Designing a nanobody against FabR

The target is the HTH-type transcriptional repressor FabR from Dietzia.

Target sequence: MADGKSRAEKKRHTRSLIVAAAREKVATTGYHALAVRETARAAGVVPTGFYRHFESIEDLAIVVAEGTAATLARTVAEMIAEDPILETWPDVIVAAGRSDPHEWPALMRGLLDFDHPAYPVVAGAVSDAHRRIAITLSRMPELEGRSPDDVDALADIVVYDLMRTAIAAARGDGDADMECRHRLSAILC

Starting nanobody, numbered sequentially along the chain: QVQLQESGGGLVQPGGSLRLSCAASGSTIEDHNVGWYRQAPGKQREPVAISLGDRRIAYAEPVKGRFTISRDNAQNKVYLQMNSLKPEDTAVYYCWLWEFGSAKLSWGQGTQVTVSS

Here is the predicted structure of the unmutated complex.
């Protein structure tokens, strides 16, 4: 017999299982593949139990997208806090990919699902990442001769290389950090 | 904590115009991502317009050329100018704000737009 604390803990745990199942489905198949019954089954709950946590499958999709956005934002904040870029950014990215194996693929899938309600969340997060990286790059002495448009383009390349590298790390690619370092060196030097 | 309040909705005839306003408090809109969603009866909430902090603006296909999102950073407001309105634009319109660094959307309570003869 569970006490009152145990009931609240069970509800939070069940919600987290639903979110994790949805994240994995998005990572493998995309946002349009989310469905109440399949998500509930994967989380070990009945379909009516789903509605105790979410009003709709779209509400769940937005929560998943917010999670991927948070992961990107946290990773970029960690990258920006580090110096020098070529020595530290690949390691930060690989660590993020290893700790969140479904978040990065789910983030990328959200960028492909342009007409889904989750898309503005994902697009917003990528736009924020791009802006933060562009500001950081604009302060690099090595790029002083580059136009603002060039720096903007380089930041866009770095954001997508970040996601590519994190996904490779999530899949156990042991060379992801070295390859990221080589690509960053090629475009920033 | 960010709070958003929409206004400017109402009843309008087909072909008419409305300007929605969204007032933000608890944070500035400058440097943040903002946008508009709508939800028609019996349908899922769908994107309408987004304004990303790096000046990227995108519109949903049904509203391109008819709707314009804009900002007034000094007044901390987001606008949606809606022209050539059609009955299918009938919905509750919500503004949203993605606060830089928080990794969470904030939503307003919505404003009703009804387009009918």
């Amino acid at each position: 017999m569970a006490d009152g604390k145990s009931r609240a803990e069970k509800k939070r745990h069940t919600r987290s299982l639903i979110v994790a199942a949805a994240r994995e489905k998005v990572a493998t198949t995309g946002y349009h593949a989310l469905a109440v019954r399949e998500t509930a089954r994967a989380a070990g709950v009945v379909p009516t139990g789903f509605y105790r946590h979410f009003e709709s499958i779209e509400d769940l999709a937005i929560v998943v997208a917010e999670g991927t956005a948070a992961t990107l934002a946290r990773t970029v904040a960690e990258m920006i806090a580090e110096d020098p870029i070529l020595e530290t950014w690949p390691d930060v990215i690989v660590a993020a990919g290893r700790s969140d194996p479904h978040e990065w693929p789910a983030l990328m899938r959200g960028l492909l699902d342009f007409d889904h309600p989750a898309y503005p969340v994902v697009a917003g997060a990528v736009s924020d990442a791009h802006r933060r990286i562009a500001i950081t790059l604009s302060r690099m002495p090595e790029l002083e001769g580059r136009s603002p448009d060039d720096v903007d383009a380089l930041a866009d390349i770095v954001v997508y290389d970040l996601m590519r590298t994190a996904i490779a790390a999530a899949r156990g690619d042991g060379d992801a950090d070295m390859e990221c370092r080589h690509r960053l060196s090629a475009i920033l030097c | 904590q960010v709070q958003l309040q929409e206004s400017g909705g109402g009843l309008v005839q087909p072909g008419g115009s409305l300007r929605l306003s969204c007032a933000a408090s608890g944070s500035t809109i400058e440097d943040h991502n903002v946008g508009w969603y709508r939800q028609a009866p019996g349908k899922q909430r769908e994107p309408v317009a987004i304004s990303l902090g790096d000046r990227r603006i995108a519109y949903a296909e049904p509203v391109k050329g008819r709707f314009t999102i804009s900002r007034d950073n000094a007044q901390n407001k987001v606008y949606l100018q809606m022209n050539s309105l059609k009955p299918e634009d009938t919905a509750v319109y919500y503004c949203w704000l993605w606060e830089f660094g928080s990794a969470k959307l904030s939503w307003g309570q919505g404003t009703q737009v009804t387009v009918s003869s």

Every structure and outcome here comes from computation, and none was measured in an assay.

1. Problem: How should I50A rank against the starting nanobody in binding FabR? Solution: Below it, by prediction. The nanobody's I50, in CDR2, only grazes the target's P120 and A123, yet with alanine there the complex cannot be modelled reliably. So light a contact hardly explains the loss, though isoleucine may also support neighbouring binder side chains. The starting design remains the parent sequence.

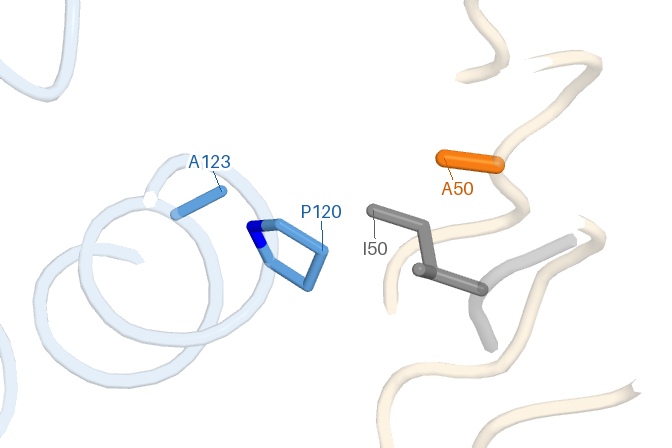
I50A beside the target's P120 and A123, with the old side chain in gray, the new one in orange and target residues in blue. These views use one predicted model apiece and draw its polar contacts as dashes; the text follows the consensus of the predictions, so the two can differ.

2. Problem: Is F100G, in CDR3, a neutral change as far as binding goes? Solution: No, it is predicted to be detrimental. The phenylalanine rests against the target's D128, R131 and R132, and the glycine variant has no trustworthy pose. Removing the ring probably costs packing that nothing else in this variant replaces. F100 stays.

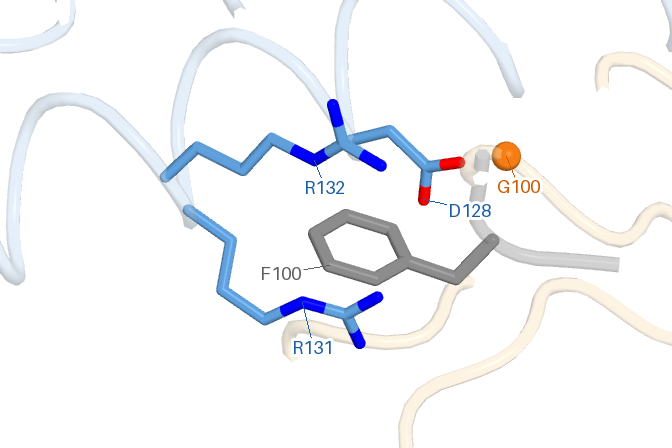
F100G laid onto the earlier design's pose, with the target's D128, R131 and R132.

3. Problem: W98Y in CDR3: keep or toss, binding-wise? Solution: Keep; predicted binding improves greatly. Tryptophan touches the target's V121 and D128, whereas tyrosine lies along V121, G124 and A125. Glycine and alanine leave a shallow stretch of helix that a single ring may fit more closely than a double one. Nearby, the binder's G101 gains a backbone hydrogen bond to D128, A103 meets A69 and F100 reaches S127. The binder's N33 loses its hydrogen bond to G124, and L52 leaves A123 and S127. This candidate becomes the parent sequence.

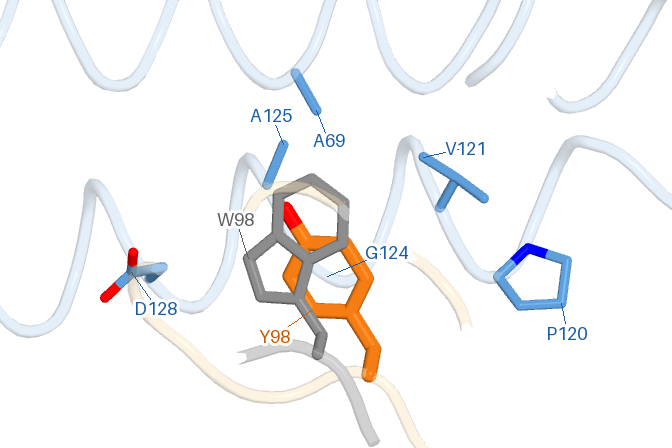
W98Y with the target's A69, P120, V121, G124, A125 and D128.

4. Problem: Does Y98F+F100P make the nanobody a better binder? Solution: No, a worse one in the model. F98 keeps the tyrosine's contacts and adds the target's A69, but P100 retains only D128, giving up S127 and R131. The binder's G101 also loses its hydrogen bond to D128, although N33 regains G124. Either the missing hydroxyl or the rigid proline could be responsible, and neither is kept.

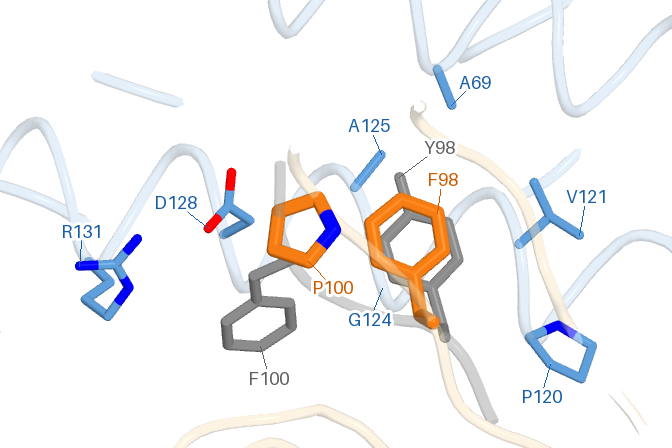
Y98F+F100P with the target's A69, V121, G124, A125, D128 and R131.

5. Problem: Does the F100Y variant outperform the parent sequence at binding? Solution: No, it is expected to underperform. The ring still meets the target's D128 and R131, and trades S127 for R132. New hydrogen bonds also appear, from the binder's N33 to G124 and D128 and from its R55 to H130. These gains do not account for the decline, so F100 stays without a clear structural reason.

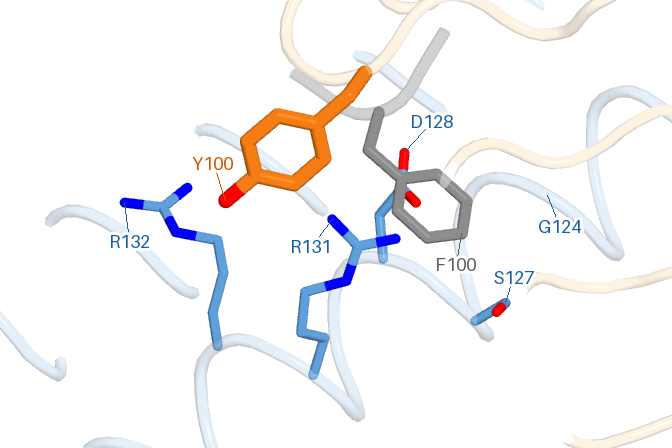
F100Y with the target's G124, S127, D128, R131 and R132.

6. Problem: Should we expect A103Y, in CDR3, to leave binding intact or change it? Solution: Change it, much for the worse, says the prediction. The alanine's methyl group nestles against the target's A69 and A70, while tyrosine sits by A73 instead. The binder's G101 loses its hydrogen bond to D128, F100 leaves S127 and K104 no longer lies against E66. The ring seems too big for this spot and probably displaces the loop. A103 is retained.

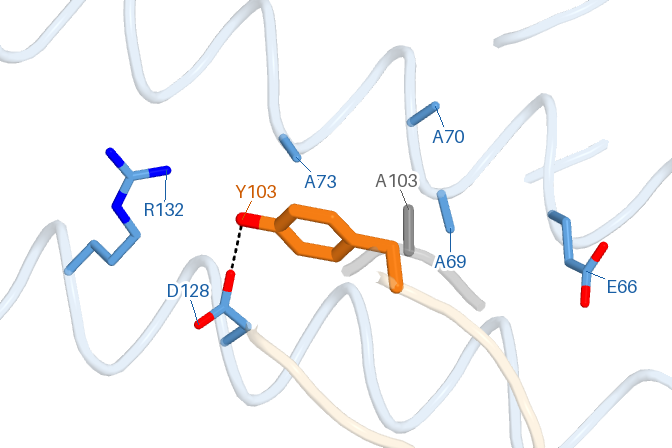
A103Y with the target's E66, A69, A70, A73, D128 and R132.

7. Problem: Where should F100G+G101D rank against the parent sequence? Solution: Above it in predicted binding. G100 merely brushes the target's A73, D128 and R132, but D101 forms a salt bridge with R132 where glycine offered a backbone hydrogen bond to D128. The binder's N33 also regains G124, and its P47 meets P120. F100G alone hurt the starting design, so the charge pair may be compensating, perhaps helped by glycine's flexibility. Position 98 has also changed since then, and G101D is untested alone, so the credit goes to the pair. Both enter the parent sequence.

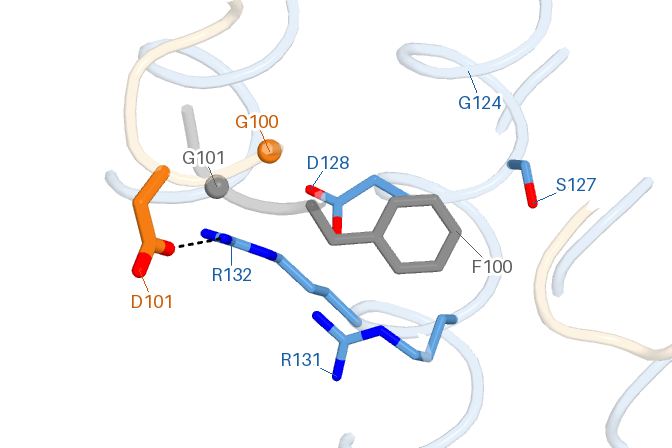
F100G+G101D with the target's G124, S127, D128, R131 and R132.

8. Problem: Is A103V neutral for binding? Solution: No, it is computed to be highly detrimental. Valine keeps the target's A69 and A70 and adds E66, but the binder's Y98 loses A69, K104 loses its packing against E66, and Q44 leaves P117. Even a modest branch appears to prop the loop away from the helix. The parent sequence is unchanged.

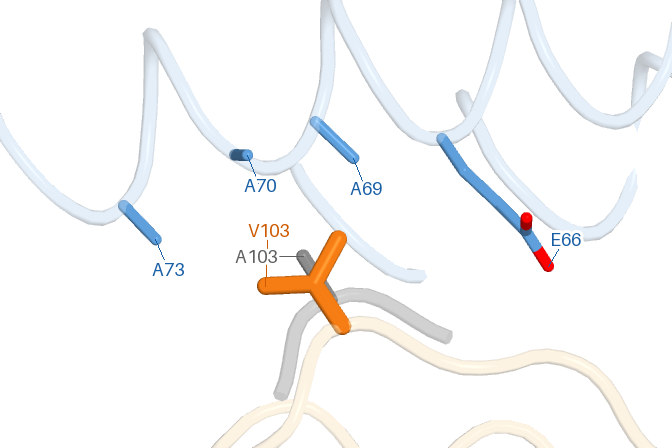
A103V with the target's E66, A69, A70 and A73.

9. Problem: Keep or toss A103L? Solution: Toss; modelled binding worsens sharply. Where alanine fits against the target's A69 and A70, leucine yields no dependable arrangement of the complex. There are no new contacts to read, but the result agrees with tyrosine and valine in suggesting a lack of room.

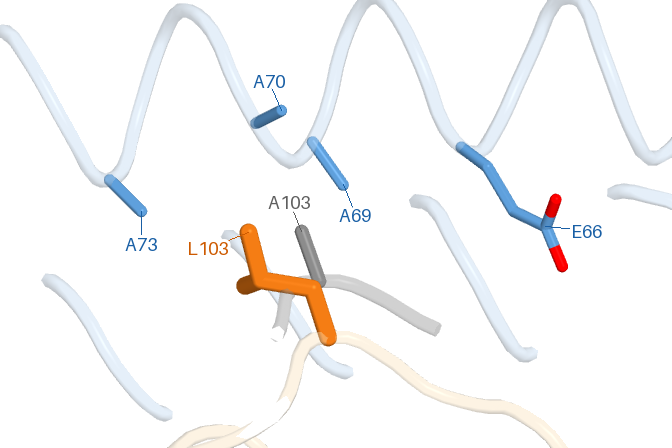
A103L with the target's E66, A69, A70 and A73.

10. Problem: Does D31G, in CDR1, make a better binder? Solution: No, it is predicted to be about the same. The aspartate only skims the target's R131, and glycine makes no lasting contact. Opposite charges lie near each other here, but this pair apparently contributes little. The parent sequence keeps D31.

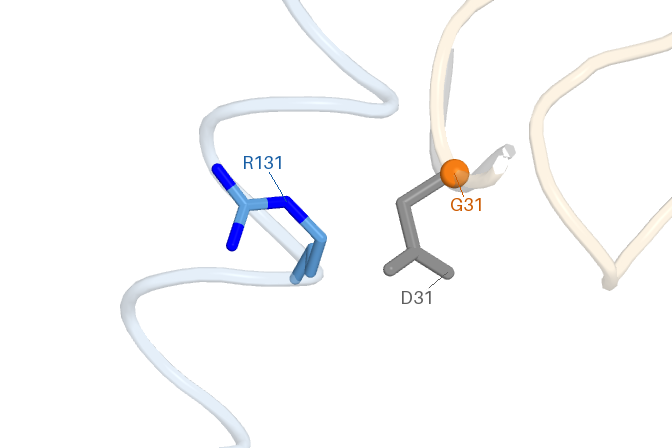
D31G beside the target's R131.

11. Problem: Does I50V+Y98W outperform the parent sequence? Solution: No, its predicted binding falls far short. In the parent sequence, I50 touches the target's Y119, and Y98 spans A69, V121, G124 and A125. The candidate cannot be placed on the target with any certainty. Restoring tryptophan undoes an earlier large gain and is a likely cause, but shortening position 50 has also hurt before. Both substitutions are dropped.

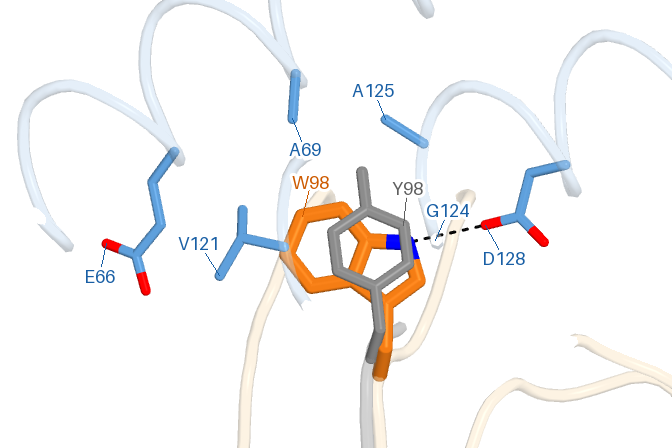
The Y98W substitution with the target's E66, A69, V121, G124, A125 and D128.

12. Problem: Will G100P+A103V leave binding intact or change it? Solution: Change it, with a large predicted loss. P100 leans on the target's D128, and V103 still touches A69 and A70. In the binder's framework, R45 loses its salt bridge to D59 and P47 leaves H116 and P120, while Y37 gains a hydrogen bond to the H116 backbone. A103V alone does comparable damage, so the proline's share is unclear. Neither is carried forward.

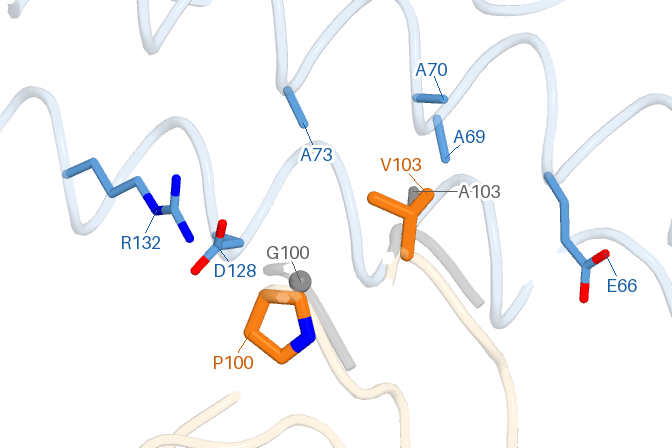
G100P+A103V with the target's E66, A69, A70, A73, D128 and R132.

13. Problem: How should D31E+K104R rank against the parent sequence? Solution: Roughly level in predicted binding. Both substitutions preserve charge, but E31 has no steady partner where aspartate grazed the target's R131. In CDR3, K104 lies against the target's E66 and forms a salt bridge with it, whereas arginine makes only slight contact. That bridge may be dispensable, though the pair could mask opposing effects. The parent sequence stands.

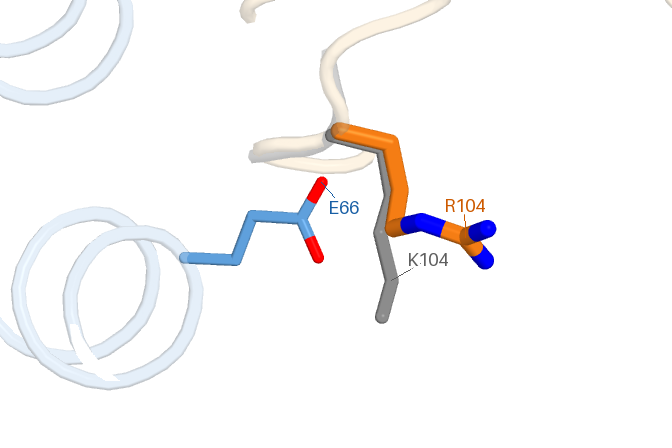
The K104R substitution beside the target's E66.

14. Problem: Is N33S, in CDR1, a neutral change for binding? Solution: No, it is predicted to be beneficial. Asparagine hydrogen-bonds to the target's S127 and the backbone of G124, while serine only brushes those residues. The binder's D31 now settles against R131. Lost hydrogen bonds do not explain a gain, but a shorter side chain may let the loop sit more comfortably on this helix. S33 joins the parent sequence.

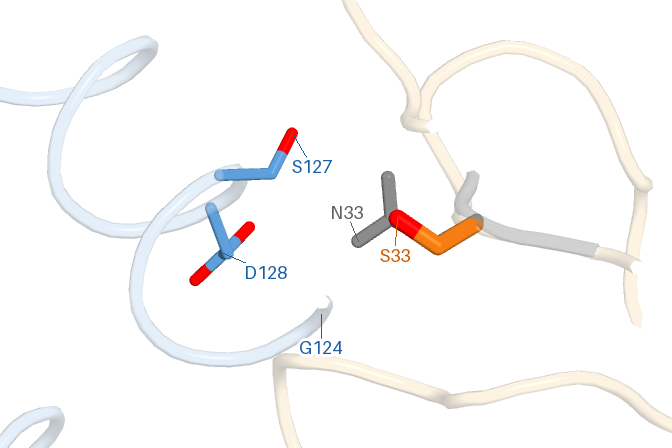
N33S with the target's G124, S127 and D128.

15. Problem: Y98F+A103I: keep or toss? Solution: Toss; computed binding worsens. F98 holds the target's V121, G124 and A125 but loses A69, and I103 adds E66 to the alanine's contacts. The binder's D101 loses its salt bridge to R132 and P47 leaves P120, despite new hydrogen bonds from Y37 to H116 and from D54 to S127. Crowding at position 103 would fit the earlier candidates, but the lost hydroxyl may matter too.

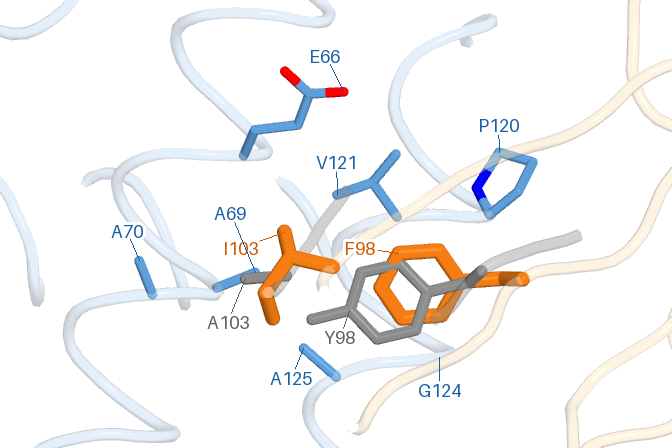
Y98F+A103I with the target's E66, A69, A70, V121, G124 and A125.

16. Problem: Does D54V, in CDR2, make the nanobody a better binder? Solution: No, the prediction is much the same. Aspartate is in faint contact with the target's S127 and H130, and valine has no consistent partner. Swapping a charge for a hydrophobic group to so little effect suggests that this position is peripheral. D54 stays.

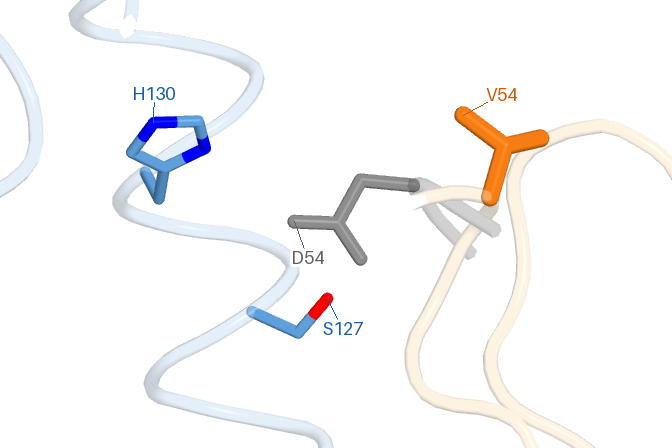
D54V beside the target's S127 and H130.

17. Problem: Does D31T+L105V outperform the parent sequence at binding? Solution: No, it underperforms in the model. T31 touches the target's R131 as aspartate does. In CDR3, V105 keeps leucine's backbone hydrogen bond to the target's E66 and its contact with V121, but the binder's nearby W107 loses I62. Position 31 has tolerated other changes, which casts suspicion on the shorter, branched valine, although it is untested alone. Neither substitution is kept.

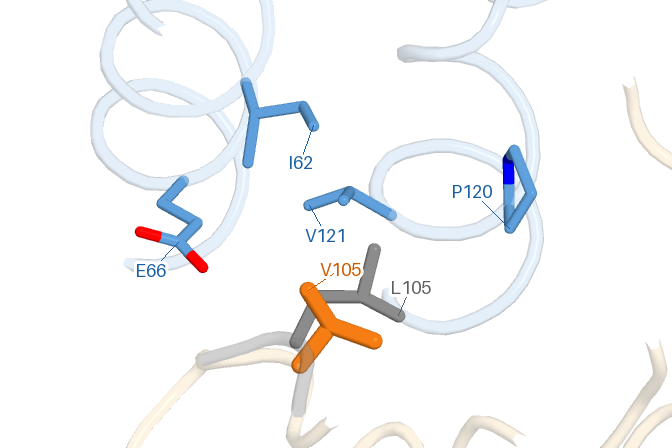
The L105V substitution with the target's I62, E66, P120 and V121.

The best design is candidate 14, which carries N33S+W98Y+F100G+G101D. It is predicted to bind far better than the starting nanobody, and its interface is modelled with confidence.

Final sequence: QVQLQESGGGLVQPGGSLRLSCAASGSTIEDHSVGWYRQAPGKQREPVAISLGDRRIAYAEPVKGRFTISRDNAQNKVYLQMNSLKPEDTAVYYCWLYEGDSAKLSWGQGTQVTVSS

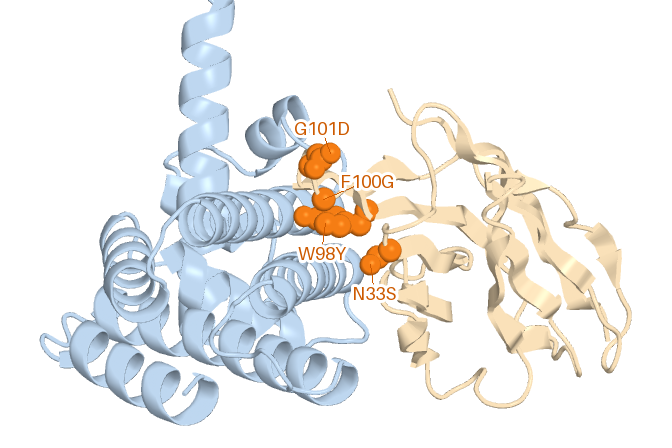
The final complex, with the target in pale blue, the binder in pale orange and side chains that differ from the start as orange spheres.

What does FabR want from a binder? The predictions favor a CDR3 that lies close against its helices. That means tyrosine at binder position 98 over the target's A69, V121, G124 and A125, and alanine at 103 against A69 and A70. They also favor glycine at 100 together with aspartate at 101, which pairs with the target's R132, and a small serine at 33 in CDR1.

Around that core, the binder's I50 meets the target's Y119, and its L105 touches V121 and hydrogen-bonds to E66 through the backbone. Both look worth keeping. The binder's Y37, P47 and W96 gather around the target's P120, its R45 pairs with D59 and its W107 covers I62, though none of these was varied. Binder positions 31 and 54 appear more forgiving.

Above all, the predictions argue against anything larger than alanine at 103. They also disfavor tryptophan at 98, alanine at 50 and removing the ring at 100 with no accompanying change. On this surface, a close fit appears to matter more than added bulk or extra hydrogen bonds.